# Editing a nanobody against a Legionella FimV/HubP protein

Our target was a FimV/HubP family polar landmark protein from Legionella, possibly just one domain of it.

Here is its sequence: MDFTPSAPTELPTQKEDQSKNLSSLKNKKALDTLLALARTYIGMEDIESALHSLNEVMEHGSKSQKEEAQSLIDEIKGKS

The binder, a nanobody, started as: EVQLVESGGGLVQAGGSLRLSCVASGIDVEDNIIAWYRQPPGNERDWVATIFKDTKVYADSVKGRFTVSRDNAKNTLYLQMNSLEPEDTATYYCWDMDRPIWGQGTLVTVSS

Structure prediction before any mutation:
């Protein structure tokens, strides 16, 4: 009865949240890498590779990542 | 105000072909970056192809079998799907990269 459940540690929920958080961090780093690649490809005039990278960000990115991707998309379309 | 409406889905036998249409309004397909996506039953949505002006990009899983094209006069995109496999079964969507809003899609079922 006196075993405190470690209220900050609700075992099933915390483990699932930790797993999700790790996946989100990996996805965030991967998407930031795709944004950097897209900038490089645009500078090389390799529009095919740039669009491929930007597709992933527009589908899966955070709000800030999508905003950055949108700026690069505008640059490709010539609207800068 | 922007709408992209997919059509042309149906039941097809493995090895067969099907052409999907994406009719746009509110934008000109000539001036925008449009992608095809698909969502297999019970799975996440997957990127298939993207077209912008003369540039066409394909996912590795469809390269050589699928072709995207554009008819500017009809403001329509097409996805020609050849050598279809059961794994191509999905709801297919066309999608404006500037406005990532999903329509109803068109269901393609490939039977063995």
């Amino acid at each position: 009865m006196d075993f405190t459940p470690s209220a900050p540690t609700e075992l099933p929920t915390q483990k699932e949240d930790q797993s999700k958080n790790l996946s989100s961090l990996k996805n965030k780093k991967a998407l930031d890498t795709l944004l950097a690649l897209a900038r490089t490809y645009i500078g090389m005039e390799d529009i095919e590779s740039a669009l491929h990278s930007l597709n992933e960000v527009m589908e899966h990115g955070s709000k800030s990542q999508k905003e950055e991707a949108q700026s690069l998309i505008d640059e490709i379309k010539g609207k800068s | 105000e922007v709408q992209l409406v997919e059509s042309g889905g149906g039941l097809v036998q493995a090895g067969g072909s099907l052409r999907l249409s994406c009719v746009a309004s509110g934008i000109d397909v000539e001036d925008n970056i449009i992608a095809w996506y698909r969502q297999p039953p019970g799975n996440e949505r997957d990127w298939v192809a993207t077209i912008f002006k003369d540039t066409k990009v394909y996912a590795d899983s469809v390269k050589g079998r699928f072709t995207v094209s554009r008819d500017n006069a009809k403001n329509t995109l097409y996805l020609q799907m050849n050598s279809l496999e059961p794994e191509d079964t999905a709801t297919y969507y066309c999608w404006d990269m500037d406005r990532p809003i999903w329509g109803q899609g068109t269901l393609v079922t490939v039977s063995s």

The target site lay on helices between Ile47 and Lys77, where hydrophobic side chains mingled with polar and charged ones. Numbering runs sequentially along each chain, without an antibody scheme. Every structure and binding outcome here was computed, and nothing was measured. Each design was made from the best so far, which I'll call the reference. The starting nanobody had no reliably predicted position on the target.

## The binding loops

The first design combined T55I in CDR2 with M97F in CDR3, where the old residues had no assignable contacts. The variant's predicted engagement with the target remained steady. Larger hydrophobic side chains still gave no dependable placement, and neither edit was kept.

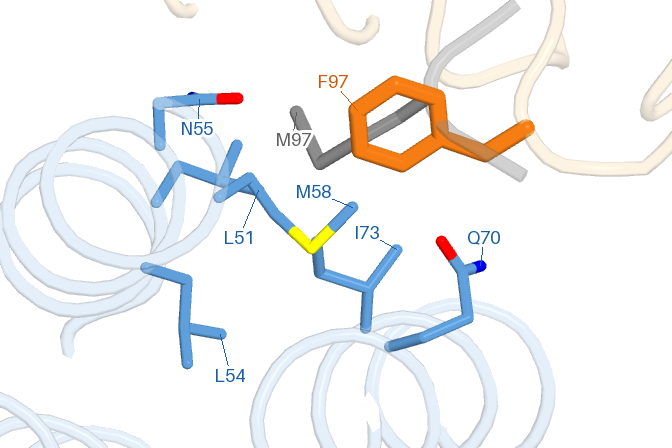
M97F, with the old side chain gray and the new one orange, near target residues in blue, including Leu51, Met58 and Ile73. These views use one predicted model apiece and draw its polar contacts as dashes; the text goes by what most predictions agree on, which may be fewer bonds.

Next came N32Y/P100F, putting aromatic rings in CDR1 and CDR3, again at positions without known partners. Predicted affinity worsened. The nanobody remained unplaced, so contacts could not explain the decline.

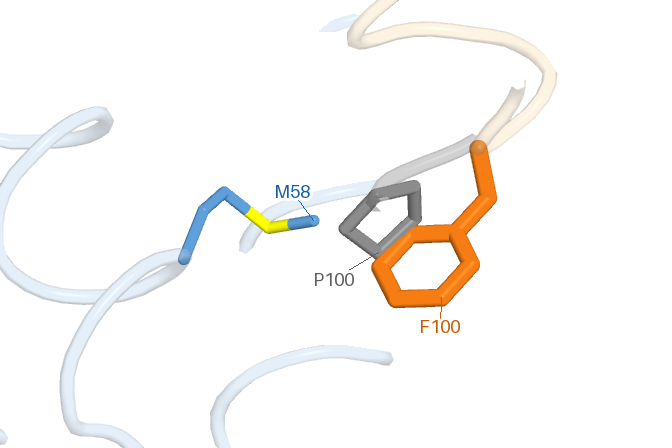
P100F beside the target's Met58.

The binder was then changed by T50N, trading a CDR2 hydroxyl with no assigned partner for an amide. No net effect on modelled binding followed. Placement stayed uncertain, and the start remained the reference.

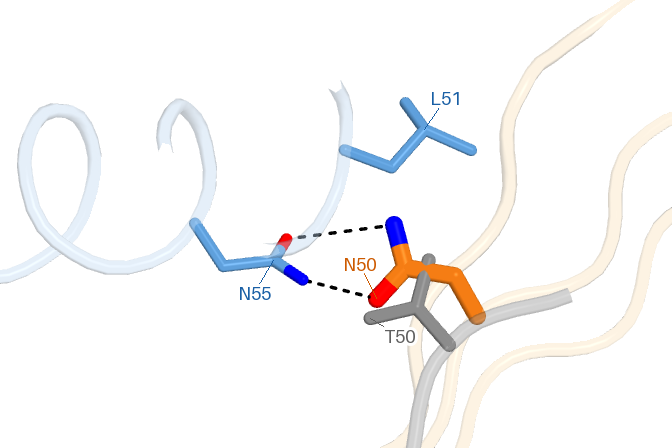
T50N with the target's Leu51 and Asn55.

T55H/D98E put an imidazole in CDR2 and lengthened a CDR3 acid by one carbon, with no earlier contacts to guide us. Predicted engagement intensified greatly, and this became the reference.

Now we had a defined complex. The binder's His55 rested against target Ile47 and Glu48. Its Glu98 hydrogen-bonded to target Gln70, packed against Gln70 and Ile73, and formed a salt bridge with Lys77, despite the like charge of Asp74 nearby. The longer acid may have reached partners that aspartate could not, though the edits arrived together and neither could claim the gain alone.

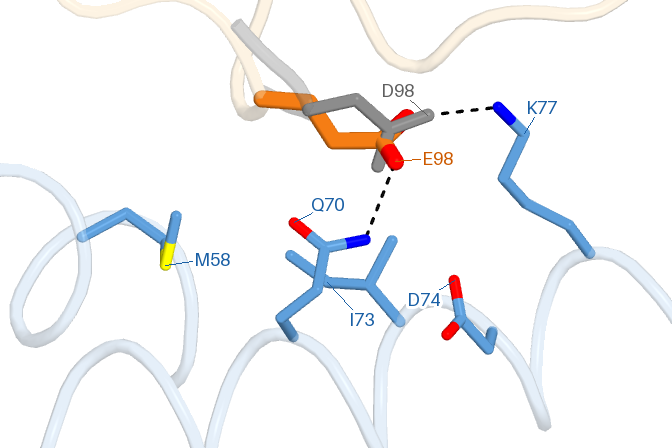
D98E among the target's Gln70, Ile73, Asp74 and Lys77.

## Around the target's Glu48 and Lys77

D28T/H55I removed a CDR1 acid with no persistent contact and replaced the histidine lying against target Ile47 and Glu48. Computed affinity worsened. The binder's Ile55 touched the same pair, while Thr28 found no lasting partner. A purely hydrophobic group may have suited the neighbouring glutamate less well, although an indirect effect of D28T remained possible.

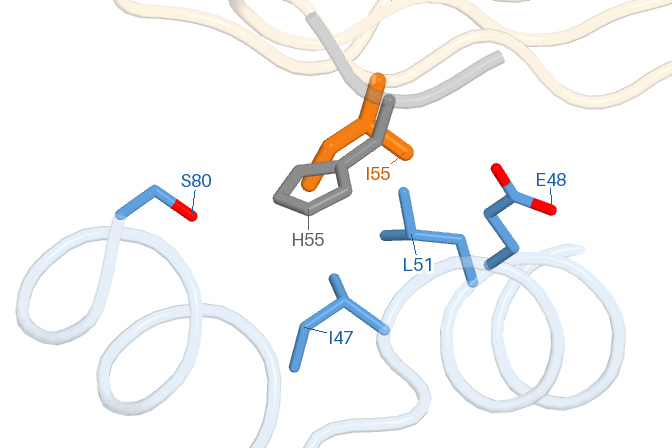
H55I near the target's Ile47, Glu48 and Leu51.

E98I changed only the glutamate that linked target Gln70 and Lys77. What followed for predicted binding was severe impairment. The complex could no longer be modelled with confidence. Isoleucine's side chain offers neither a hydrogen bond nor a charge, so those polar interactions had probably helped anchor CDR3.

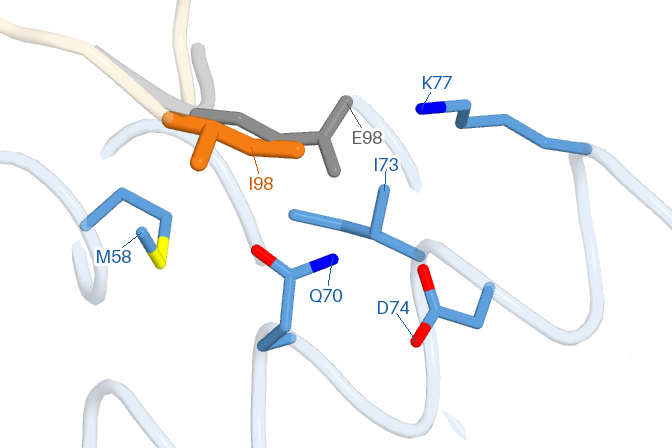
E98I with the target's Gln70, Ile73, Asp74 and Lys77.

F52H/H55R edited CDR2 twice, where phenylalanine had touched target Ile76 and Lys77, and histidine Ile47 and Glu48. Predicted engagement faded sharply. No reliable placement survived. You might have expected arginine to suit the target's Glu48, but its length, or the more polar ring at binder position 52, may have outweighed any attraction.

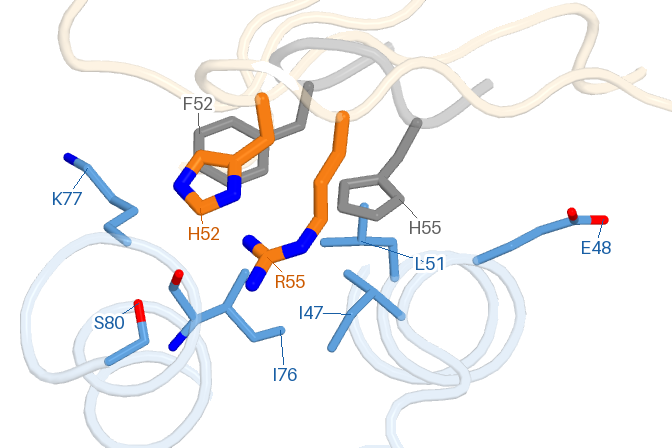
F52H/H55R with the target's Ile47, Glu48, Ile76 and Lys77.

## The surface around the target's Leu51

F52Y/M97V added a hydroxyl to the ring facing target Ile76 and Lys77, and shortened the methionine that touched Leu54, Asn55, Met58 and Ile73. Predicted affinity improved, and both edits entered the reference.

The binder's Tyr52 kept the ring's partners and added target Leu51, while Val97 retained only target Asn55 and Met58. Perhaps the compact valine let the loops settle better, or tyrosine filled its space better. This design could not separate the two.

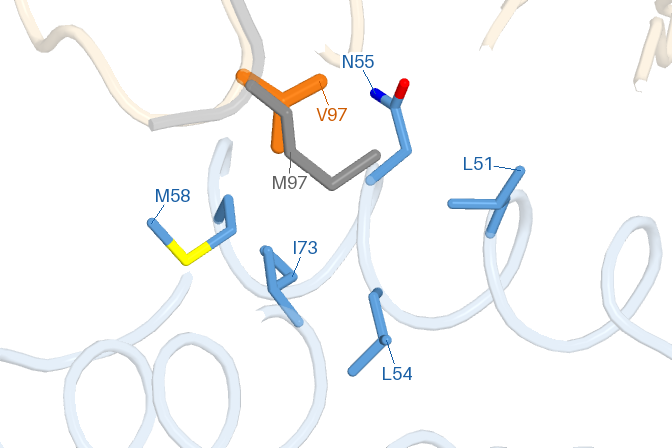
M97V among the target's Leu54, Asn55, Met58 and Ile73.

Y52F/H55T restored two starting residues, replacing the tyrosine on target Leu51, Ile76 and Lys77 and the histidine on Ile47 and Glu48. Modelled binding was heavily impaired. Yet phenylalanine kept the same partners, and threonine even added target Leu51. Elsewhere, the binder's Ile33 lost target Lys77, but such small shifts hardly explained so large a decline.

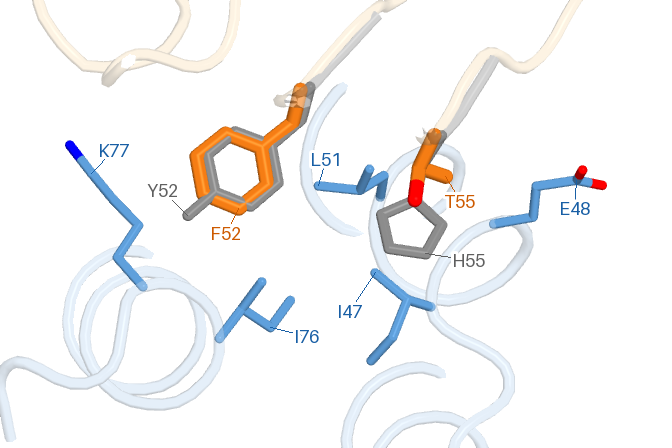
Y52F/H55T with the target's Ile47, Glu48, Leu51, Ile76 and Lys77.

D31E/Y52S lengthened a CDR1 acid whose backbone hydrogen-bonded to target Lys77, and removed the ring spanning Leu51, Ile76 and Lys77. Expected engagement fell steeply. The backbone bond survived, but serine only grazed target Leu51. Lost aromatic packing was the likelier cause, since serine supplied a hydroxyl with little of tyrosine's surface.

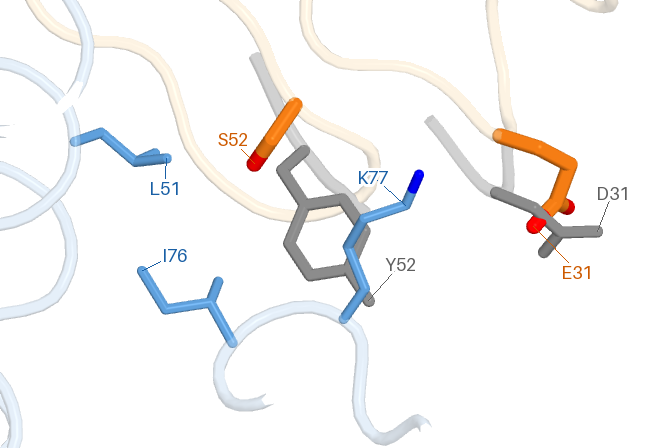
D31E/Y52S near the target's Leu51, Ile76 and Lys77.

Then came K53R/H55I in CDR2. The lysine had no consistent partner, while the histidine met target Ile47 and Glu48. Predicted affinity worsened greatly. Arginine likewise made no lasting contact. Isoleucine added target Leu51, but the binder's Tyr52 lost target Ile76, and its Val57 lost target His52. That suggested a local gain at the expense of the loop's overall fit.

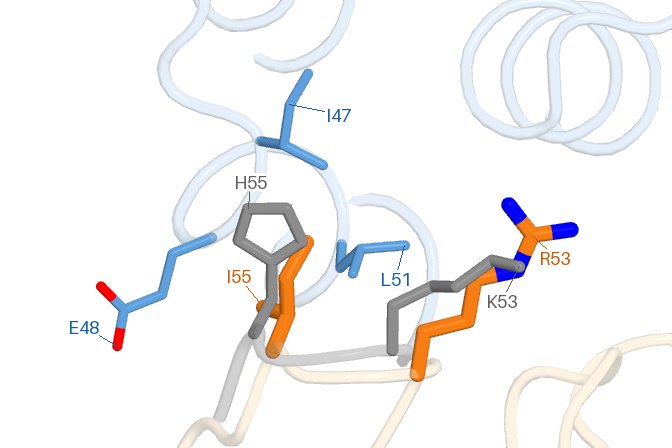
K53R/H55I with the target's Ile47, Glu48 and Leu51.

With H55V/V57K, that same histidine became valine, and the valine resting on target His52 became lysine. A large impairment of computed binding followed. The new valine touched target Ile47, Glu48 and Leu51, and the lysine lay along Glu48, Ser49 and His52 without a salt bridge. The binder's Ile33 again lost target Lys77, so the nanobody may have shifted to accommodate these residues.

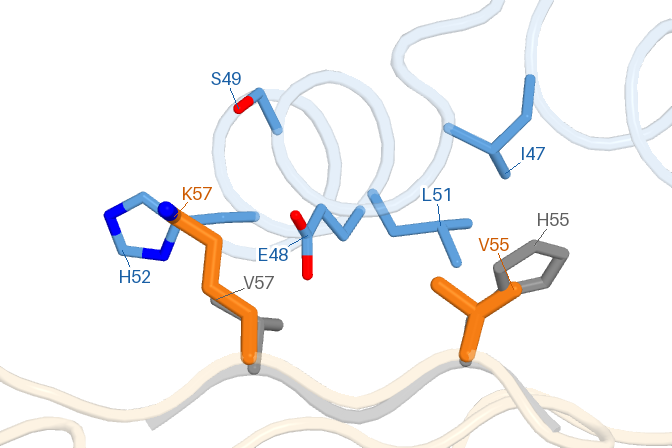
H55V/V57K beside the target's Ile47, Glu48, Ser49, Leu51 and His52.

Y52L/V57L put leucines in place of the tyrosine on target Leu51, Ile76 and Lys77 and the valine on target His52. Predicted engagement weakened greatly. The binder's Leu57 gained target Glu48 and Leu51, but its Leu52 held only target Leu51. As with serine, removing the ring apparently left position 52 unable to span the site.

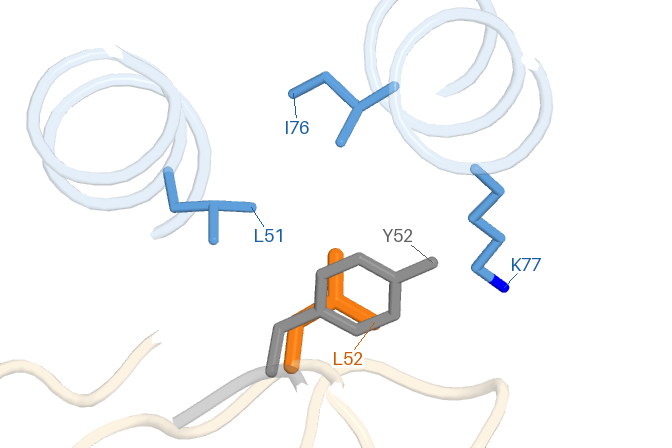
Y52L with the target's Leu51, Ile76 and Lys77.

## Where CDR1 and CDR3 met the helices

N32D/E98K altered two partners of target Lys77: the asparagine that hydrogen-bonded to it and the glutamate that paired with its charge. Modelled affinity dropped sharply. The nanobody lost its defined placement. Reversing the charge at binder position 98 plausibly turned attraction into repulsion, although N32D may also have contributed.

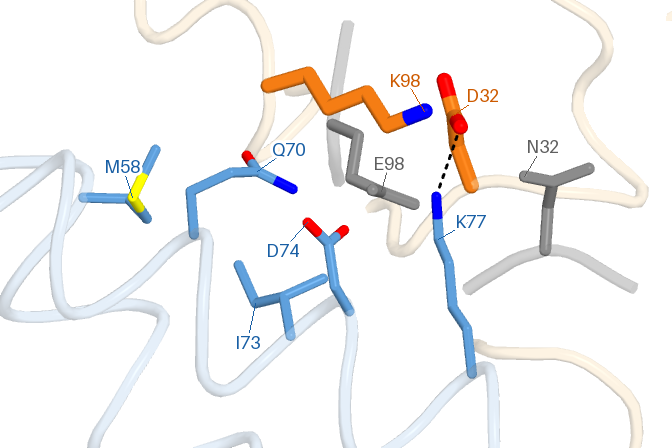
N32D/E98K near the target's Gln70, Asp74 and Lys77.

The binder was next changed by P100N, at a CDR3 proline with no sustained target contact. Predicted binding was enhanced, and this became the reference. Asparagine made no lasting contact either, and the binder's Asn32 and Ile33 both lost their interactions with target Lys77. The contacts did not explain the gain, though releasing proline's backbone constraint might have helped the loop.

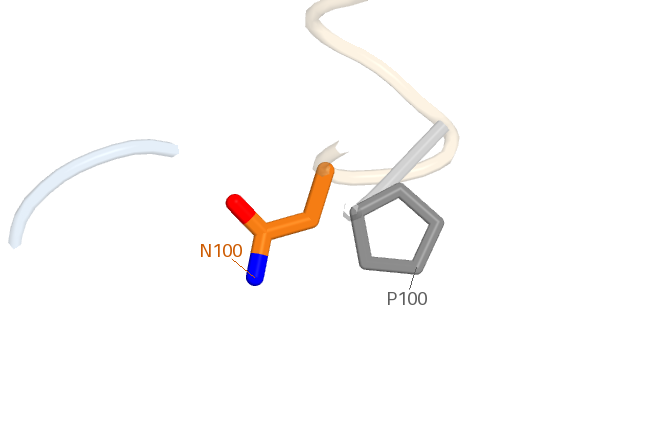
P100N, with no target residue near enough to be drawn.

V97Y placed a large ring where valine had met target Asn55 and Met58. The variant's computed engagement faded drastically. No trustworthy complex emerged. This position had accommodated flexible methionine and compact valine, so a rigid tyrosine was probably too bulky.

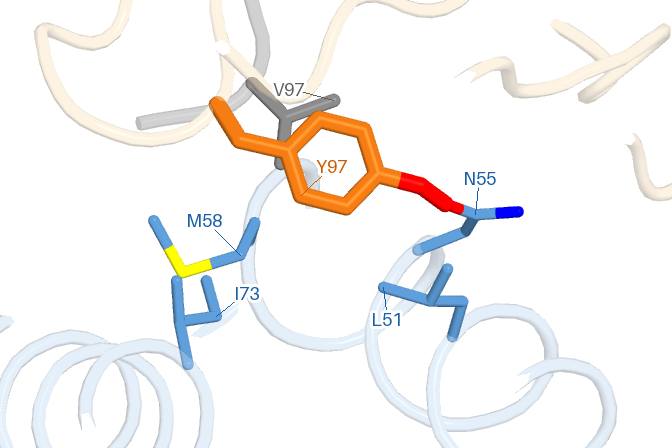
V97Y among the target's Leu51, Asn55, Met58 and Ile73.

I33W enlarged the CDR1 residue nestled against target Leu51 and Ile73. Predicted affinity became much worse. Tryptophan kept those partners and added Leu54 and Ile76, but the binder's Asp31 lost its backbone bond to target Lys77, and its Val97 lost target Asn55. The indole may have wedged the neighbouring surfaces apart.

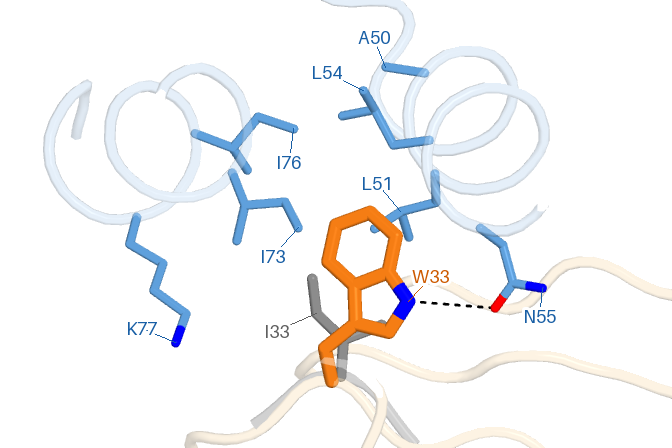
I33W with the target's Leu51, Leu54, Ile73 and Ile76.

V97R/E98D replaced the valine on target Asn55 and Met58 with arginine and shortened the acid reaching Gln70 and Lys77. The predicted consequence for binding was severe impairment. Placement again became uncertain. A long, charged residue beside the target's methionine, an acid with too little reach, or both could have been responsible.

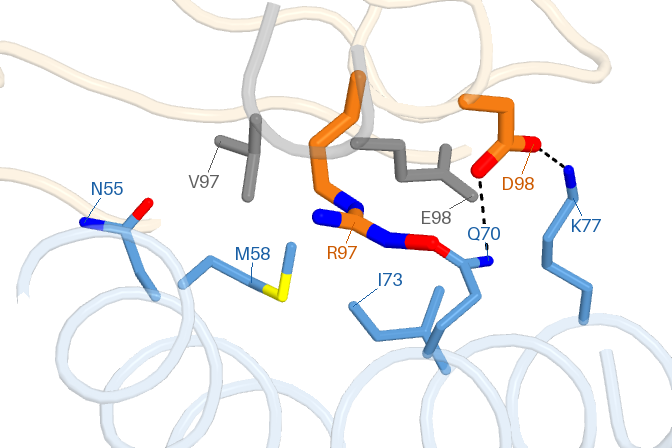
V97R/E98D with the target's Asn55, Met58, Gln70 and Lys77.

## The whole interface

The best design carried F52Y/T55H/M97V/D98E/P100N. Its interface was confidently modelled, and its predicted binding was far better than the start's.

Its sequence was: EVQLVESGGGLVQAGGSLRLSCVASGIDVEDNIIAWYRQPPGNERDWVATIYKDHKVYADSVKGRFTVSRDNAKNTLYLQMNSLEPEDTATYYCWDVERNIWGQGTLVTVSS

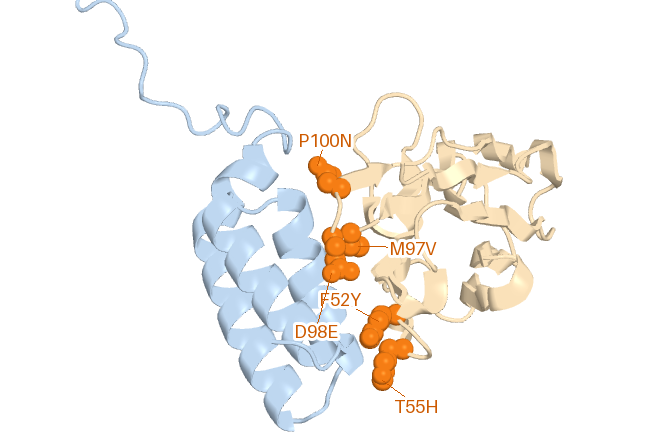
The final complex, with the target pale blue, the binder pale orange, and side chains that differ from the start as orange spheres.

So what did this target want? Part of the modelled interface came from unchanged residues. In the binder's framework, Tyr37 hydrogen-bonded to target Asn55 and Glu59, and Trp47 lay against target His52. In its loops, Thr50 hydrogen-bonded to target Asn55, Trp95 covered target Met58 and Glu59, Val57 touched target His52, and the backbone of Asp31 held target Lys77.

Among the binder's edited positions, the predictions favored glutamate at 98, with the charge and reach for target Lys77 and Gln70. They favored an aromatic ring at 52, tyrosine in the best design, across target Leu51, Ile76 and Lys77. They also favored histidine at 55 beside target Ile47 and Glu48, although neither 52 nor 55 was ever edited alone. Modest hydrophobic side chains suited binder positions 33 and 97, and asparagine outperformed proline at 100 without a stable contact.

The predictions argued against bulky rings at 33 or 97, losing the ring at 52, and removing or reversing the charge at 98. They also cautioned against chasing extra contacts, since a side chain that touched more of the target often came with losses elsewhere in the interface.